# A nanobody against KhpA

The target is the bacterial RNA-binding protein KhpA.

Target sequence: MSDVLELISYIVVNLVDHPEAVQIQKLERDGEEVYRLSVHADDLGQVIGKGGQTARAVRALLQAVGAKRNRYYGFEIAEENQ

Starting nanobody, numbered sequentially: QVQLQESGGGLVQAGGSLRLSCAASGHTYSIKLMGWFRQAPGKEREFVGAILVIIGRTSYADSVKDRFTISRDNAKNTVYLEMNNLKPEDTAVYYCAAQLGFYRLGSFRERPDYWGQGTQVTVSS

In silico complex, binder last:
């Protein structure tokens, strides 16, 4: 299991009220790994944060981890589940 | 592999209480969520509630909120469902379920990784 997945998972389950609705997919786009988070609709505000600040903080952490590894890790929050 | 064994089902009168147990064995250190589902005759299986194993936080379906409580013992291999103020519509086979992680297509609510065999709960009026 990817340590990036574990990092995102740990952050997210501590932010949400409905951990049973959490899922994370790893996608590849243009050769880069993107982690796509799905959460219960009532939890979107918690994972995005006021003015997007929480989502930006997650992306900044992943960018720092990626820079050390010469990798790019993307993060996105799904509006709809498949 | 993880194995789940439910116990504690039975017949109870409306307004009564019952406690179900789910013992987990095998590679239990990887379990992130445990919880309960139920299936009444002729209906789809539905989510009842879950507990985050490490931090102990719980979440419940609206239909059982304030009547059902999920807890975990200190051994960390057994999860309980305490059911109070039972109603005839709570009659169902109750299943324990477990999930190892969050990297997946489908959430715990949709597709847990492991199921128990189920235990019958019957609430008479």
């Amino acid at each position: 299991m990817s340590d990036v997945l574990e990092l995102i998972s740990y952050i997210v389950v501590n932010l949400v009220d409905h951990p049973e609705a959490v899922q994370i997919q790893k996608l590849e786009r243009d050769g880069e790994e993107v982690y796509r988070l799905s959460v219960h609709a009532d939890d979107l505000g918690q994972v995005i944060g006021k003015g997007g600040q929480t989502a930006r903080a997650v992306r900044a952490l992943l960018q720092a981890v990626g820079a050390k590894r010469n990798r790019y890790y993307g993060f996105e929050i799904a509006e709809e589940n498949q | 592999q993880v194995q789940l064994q439910e116990s504690g089902g039975g017949l109870v009168q409306a307004g009564g209480s019952l406690r179900l147990s789910c013992a987990a064995s095998g590679h239990t250190y990887s379990i992130k969520l445990m919880g309960w589902f139920r299936q009444a005759p002729g209906k789809e299986r539905e989510f009842v509630g879950a507990i985050l194993v490490i931090i102990g936080r719980t979440s419940y379906a609206d239909s059982v909120k304030d009547r059902f409580t999920i807890s975990r013992d200190n051994a960390k291999n057994t999860v309980y469902l305490e059911m109070n103020n039972l109603k005839p519509e709570d009659t169902a086979v109750y299943y324990c379920a477990a999930q190892l992680g969050f990297y997946r297509l489908g959430s715990f609510r949709e597709r847990p990784d492991y199921w128990g065999q189920g235990t019958q709960v019957t609430v008479s009026s």

All structures and effects on binding are computed, not measured.

## CDR3 and CDR2 around target P19 and E20

The first variant is S107→F/R109→V. In CDR3, S107 hydrogen-bonds to the backbone of target E20, and R109 forms a salt bridge with its carboxylate. With these substitutions, the binder is expected to bind far less tightly. No reliable pose emerges, plausibly because neither hydrophobic side chain can make those polar contacts.

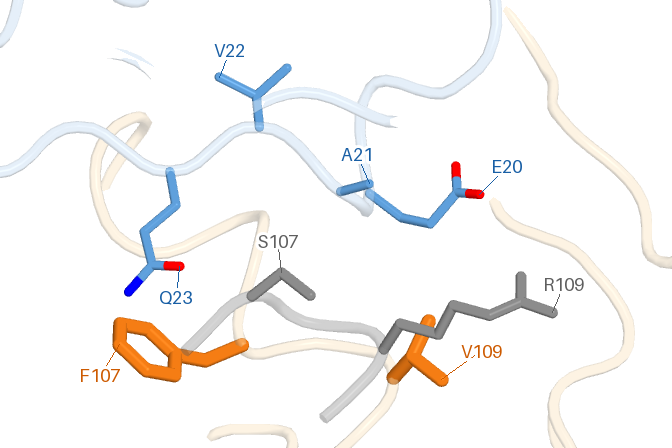
S107→F/R109→V near target E20 and A21, with old side chains gray, new ones orange and target residues blue. Throughout, dashed lines are the polar contacts of just the one model drawn; a bond that most other predictions lack is treated as absent in the text.

Next comes R57→K/L105→H. R57 in CDR2 hydrogen-bonds to the backbone of target V13 and V16, while L105 in CDR3 grazes target Q23 and Q25. The predicted effect is stronger binding, and this variant becomes the incumbent. K57 keeps both bonds and rests against target P19, H105 bonds to target Q25, and binder S59 reaches target H18. Either substitution could be responsible.

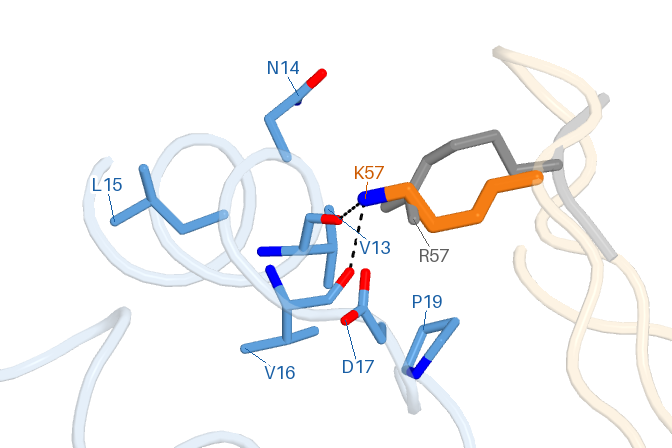
R57→K beside target V13, V16 and P19.

## CDR3 along the target strand

The binder is altered by Y103→S/S107→T, where Y103 lies against target L5 and K26, and S107 bonds to the target E20 backbone. Its predicted grip is greatly loosened. T107 loses that bond, S103 hardly reaches the target, and binder residues 104–106 lose their hydrogen bonds to the target's Q23–Q25 strand. Serine may be too small to brace this stretch.

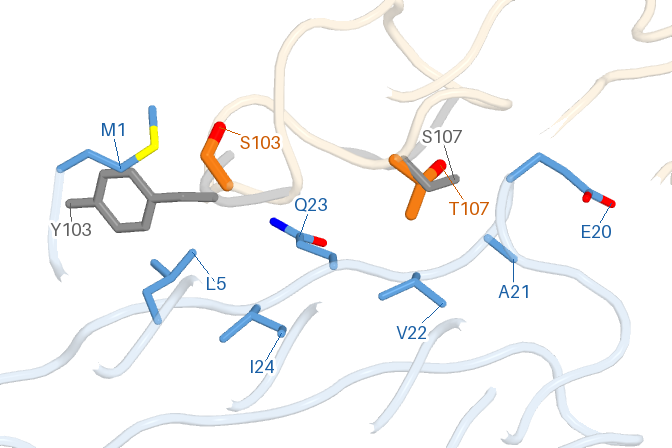
Y103→S/S107→T with target L5, E20, A21 and I24.

K57→R/Y103→F changes the lysine at target V13, V16 and P19 and the tyrosine over target L5 and K26. The binder is expected to bind about as tightly, so the incumbent stays. R57 keeps the backbone bonds but leaves P19, while F103 keeps tyrosine's contacts and adds target Q25. The hydroxyl looks dispensable.

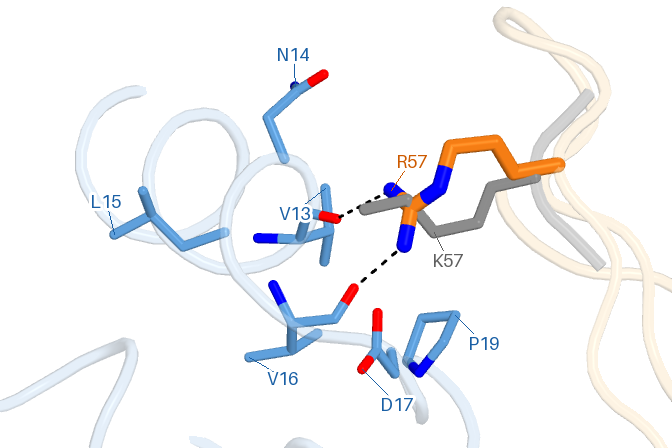
K57→R beside target V13, V16 and P19.

Y103→L/S107→N again replaces the ring over target L5 and K26 and the serine bonded to target E20. Predicted binding gets stronger, making this the incumbent. L103 covers target L5, Q25 and K26, suggesting that a medium-sized hydrophobe suffices. N107 gives up serine's bond, but its backbone engages target Q23. Elsewhere, binder K32 gains a salt bridge to target E6, and binder R109 loses its backbone bond to E20.

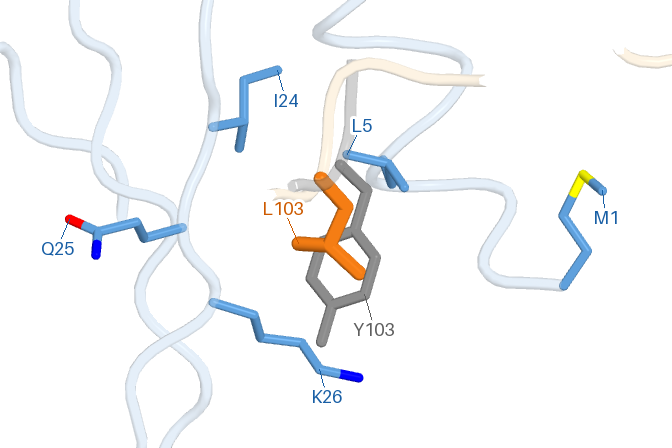
Y103→L beside target L5, Q25 and K26.

K32→H/L103→W alters CDR1's bridge to target E6 and the leucine over target L5, Q25 and K26. The modelled grip is much weakened, with no dependable pose. A mostly neutral histidine would make a poor partner for glutamate, and tryptophan may be too bulky for a site that accepts phenylalanine.

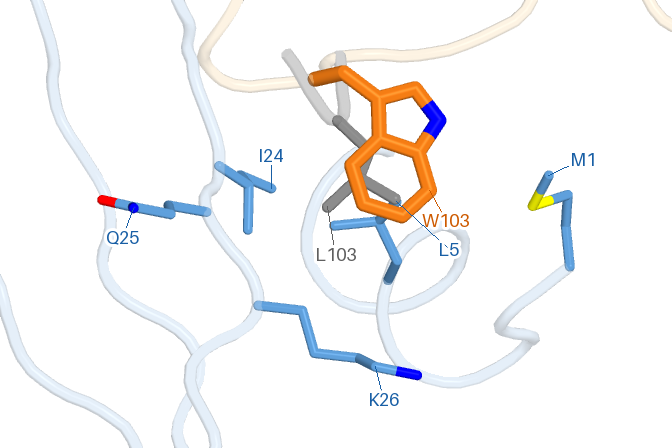
L103→W beside target L5, Q25 and K26.

In T58→A/F102→T, the old CDR2 threonine only brushes target D17, whereas F102 lies against target V13, V22 and I24 and pairs with the I24 backbone. The binder is expected to bind far less tightly and cannot be placed with confidence. I suspect the missing ring, since threonine would cover little of that hydrophobic patch, though the substitutions are not separated.

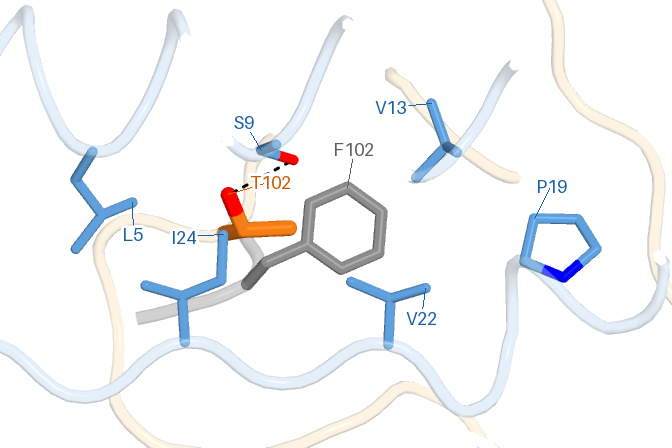
F102→T among target V13, V22 and I24.

H105→Y/F108→K replaces a histidine that now just skims target Q23 and Q25, and a phenylalanine that leans on target E20 and bonds to its backbone. The computed effect is much weaker binding. Neither new residue holds a steady contact, and binder L103 and G106 lose contacts with the strand. Lysine finds no salt bridge with E20; perhaps the ring is needed to shape CDR3.

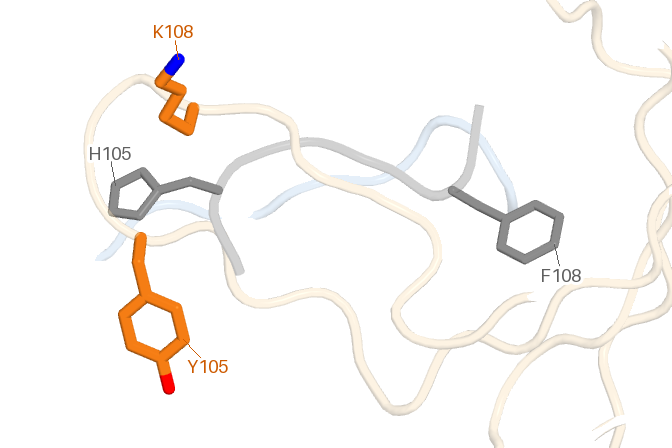
H105→Y/F108→K, with the earlier binder laid onto the variant's pose.

## The end of the target helix and the adjoining turn

The binder is altered in CDR2 by I55→G/K57→T. I55 touches target N14, and K57 bonds to the backbone of target V13 and V16. The predicted grip slackens sharply. G55 makes no lasting contact, and T57 retains only target P19. Threonine is probably too short to reach the carbonyls at the helix end, and glycine has no side chain to bury.

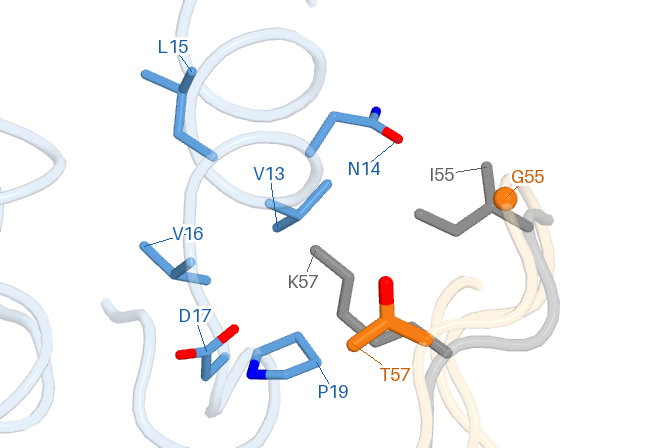
I55→G/K57→T near target V13, N14, V16 and P19.

N107→D/F108→M changes the CDR3 residues lying against target A21 and E20, respectively. The binder is expected to bind much less tightly, and no convincing pose is found. Aspartate brings a negative charge close to E20, while flexible methionine may support the loop less well than a ring.

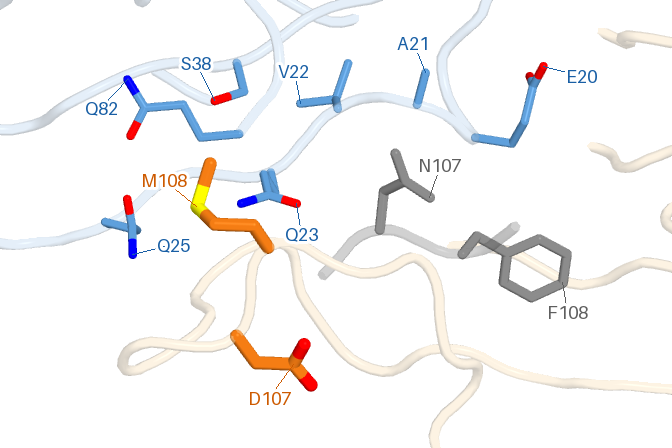
N107→D/F108→M laid onto the earlier design's pose, near target E20, A21 and Q23.

With L52→V/H105→D, the old residues are a CDR2 leucine against target V13 and P19 and the histidine skimming target Q23 and Q25. Predicted binding strengthens, and this becomes the incumbent. V52 keeps both contacts, while D105 only grazes Q23. Binder I55 gains target Y10 and V13, binder S59 switches from target H18 to the D17 backbone, and binder N107 loses its Q23 bond. The smaller valine may let CDR2 settle closer.

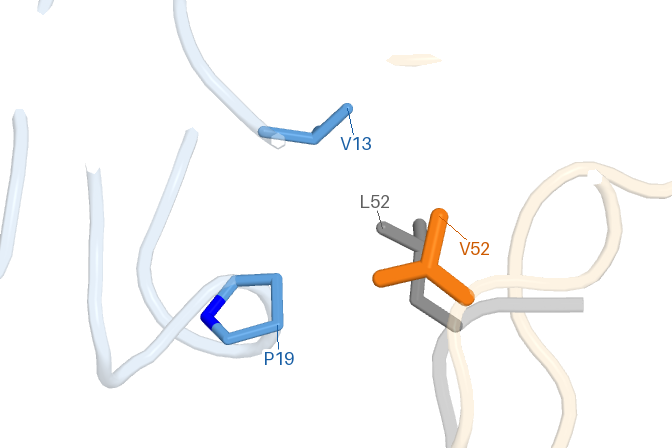
L52→V against target V13 and P19.

I55→M/F108→N replaces the isoleucine over target Y10, V13 and N14 and the ring against target E20. The modelled grip is greatly loosened. M55 keeps all of isoleucine's partners, but N108 has no stable contact and binder L103 comes off the strand. That points toward the loss of F108, without proving it.

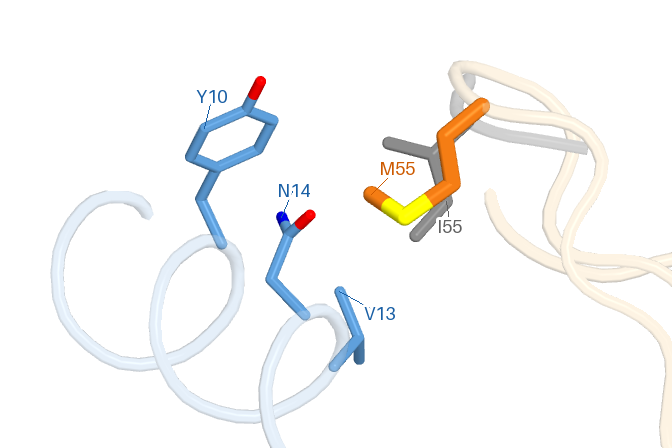
I55→M beside target Y10, V13 and N14.

V52→L/K57→R restores two starting residues. V52 touches target V13 and P19, and K57 now bonds to the backbone of target V13, N14 and V16. The binder is expected to bind less tightly. L52 keeps valine's contacts, but R57 loses N14 and P19, binder I55 leaves V13 and N14, and binder L33 leaves P19. Since arginine was tolerated earlier, leucine's bulk may be the larger factor.

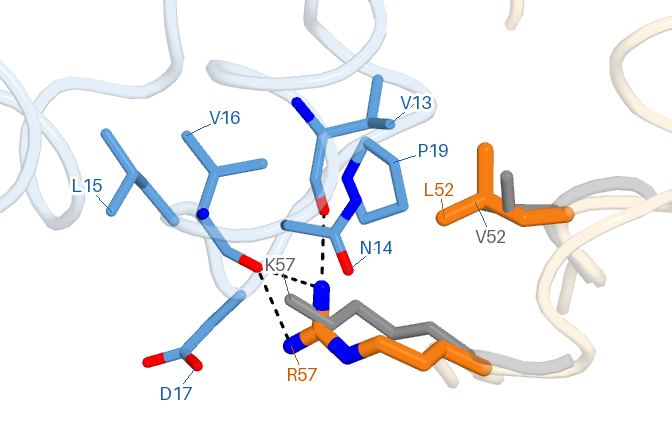
V52→L/K57→R around target V13, N14 and P19.

## The target's D17–E20 segment

In A50→G/S59→R, both in CDR2, the alanine just reaches target E20, and the serine bonds to E20 and the target D17 backbone. The predicted effect is far weaker binding. G50 loses touch, binder L33 leaves target P19, and R59 lies against target H18 and E20 without either of serine's bonds or a salt bridge. The site seems to prefer a short donor, though glycine may also unsettle CDR2.

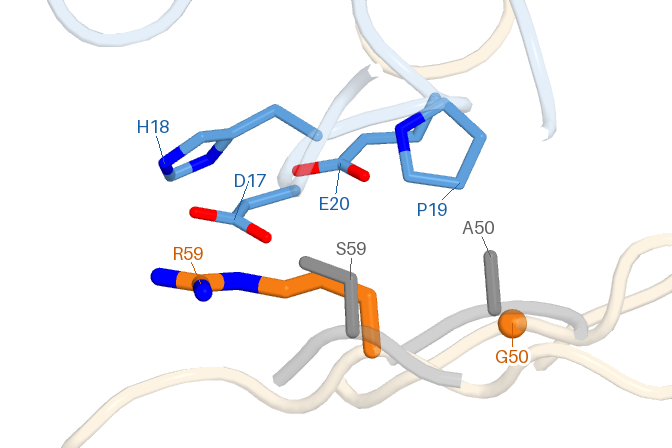
A50→G/S59→R near target D17, H18 and E20.

The binder is altered by A50→V/K57→Y, replacing the alanine near target E20 and the lysine bonded to the helix end. Its predicted grip is essentially unchanged, and the incumbent remains. V50 rests against E20. Y57 trades lysine's bonds for one to the target D17 backbone and lies against D17 and P19. These new contacts may offset the losses.

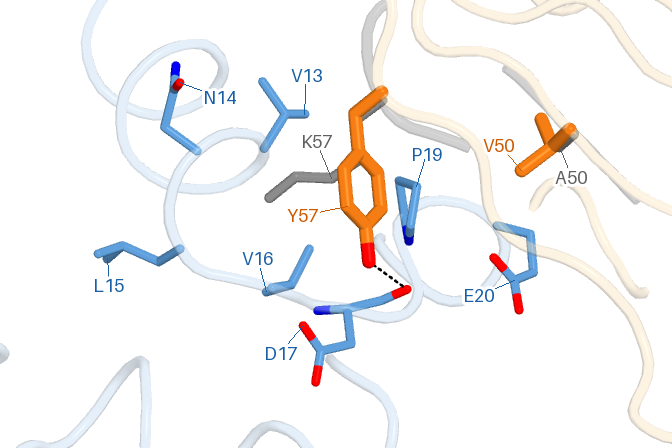
A50→V/K57→Y near target D17, P19 and E20.

I54→V/R109→K changes a CDR2 isoleucine touching target Y10 and the arginine that bridges to target E20 and again bonds to its backbone. The binder is expected to bind about as tightly, leaving the incumbent in place. V54 still meets Y10, and K109 keeps the backbone bond without the salt bridge, which therefore seems inessential.

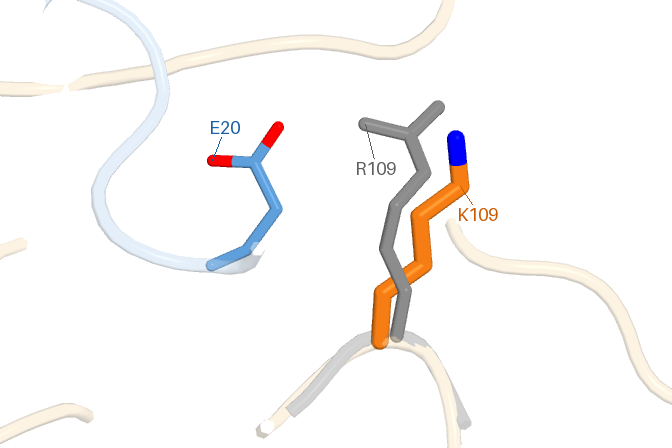
R109→K beside target E20.

## What KhpA wants from a binder

The best design carries L52→V/R57→K/Y103→L/L105→D/S107→N. It has a confidently modelled interface and is predicted to bind far more tightly than the starting nanobody.

Final sequence: QVQLQESGGGLVQAGGSLRLSCAASGHTYSIKLMGWFRQAPGKEREFVGAIVVIIGKTSYADSVKDRFTISRDNAKNTVYLEMNNLKPEDTAVYYCAAQLGFLRDGNFRERPDYWGQGTQVTVSS

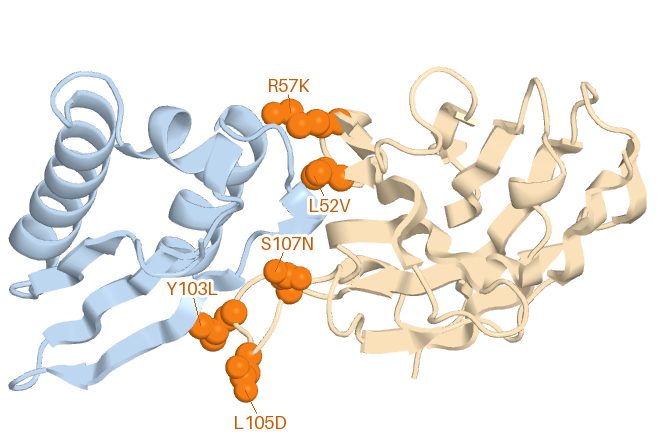
The final complex, with the target pale blue, the binder pale orange and side chains that differ from the start as orange spheres.

Because substitutions came in pairs, preferences at single positions remain inferences. The predictions favor a CDR3 whose backbone pairs with target Q23 and I24 through residues 102, 104 and 106, and with target E20 through 108 and 109. They favor keeping F102 on the hydrophobic patch and F108 beside E20, with leucine or a single aromatic ring at 103 and asparagine or serine at 107. Position 105 accepts histidine or aspartate.

In CDR2, they favor compact hydrophobes at 52, 54 and 55 against target Y10, V13 and P19, a long hydrogen-bond donor such as lysine at 57, and serine at 59. In CDR1, K32 is worth keeping opposite target E6.

The modelled results argue against shrinking binder positions 55, 57, 102 or 103 to small residues, putting tryptophan at 103 or arginine at 59, placing phenylalanine or aspartate at 107, and removing the ring at 108.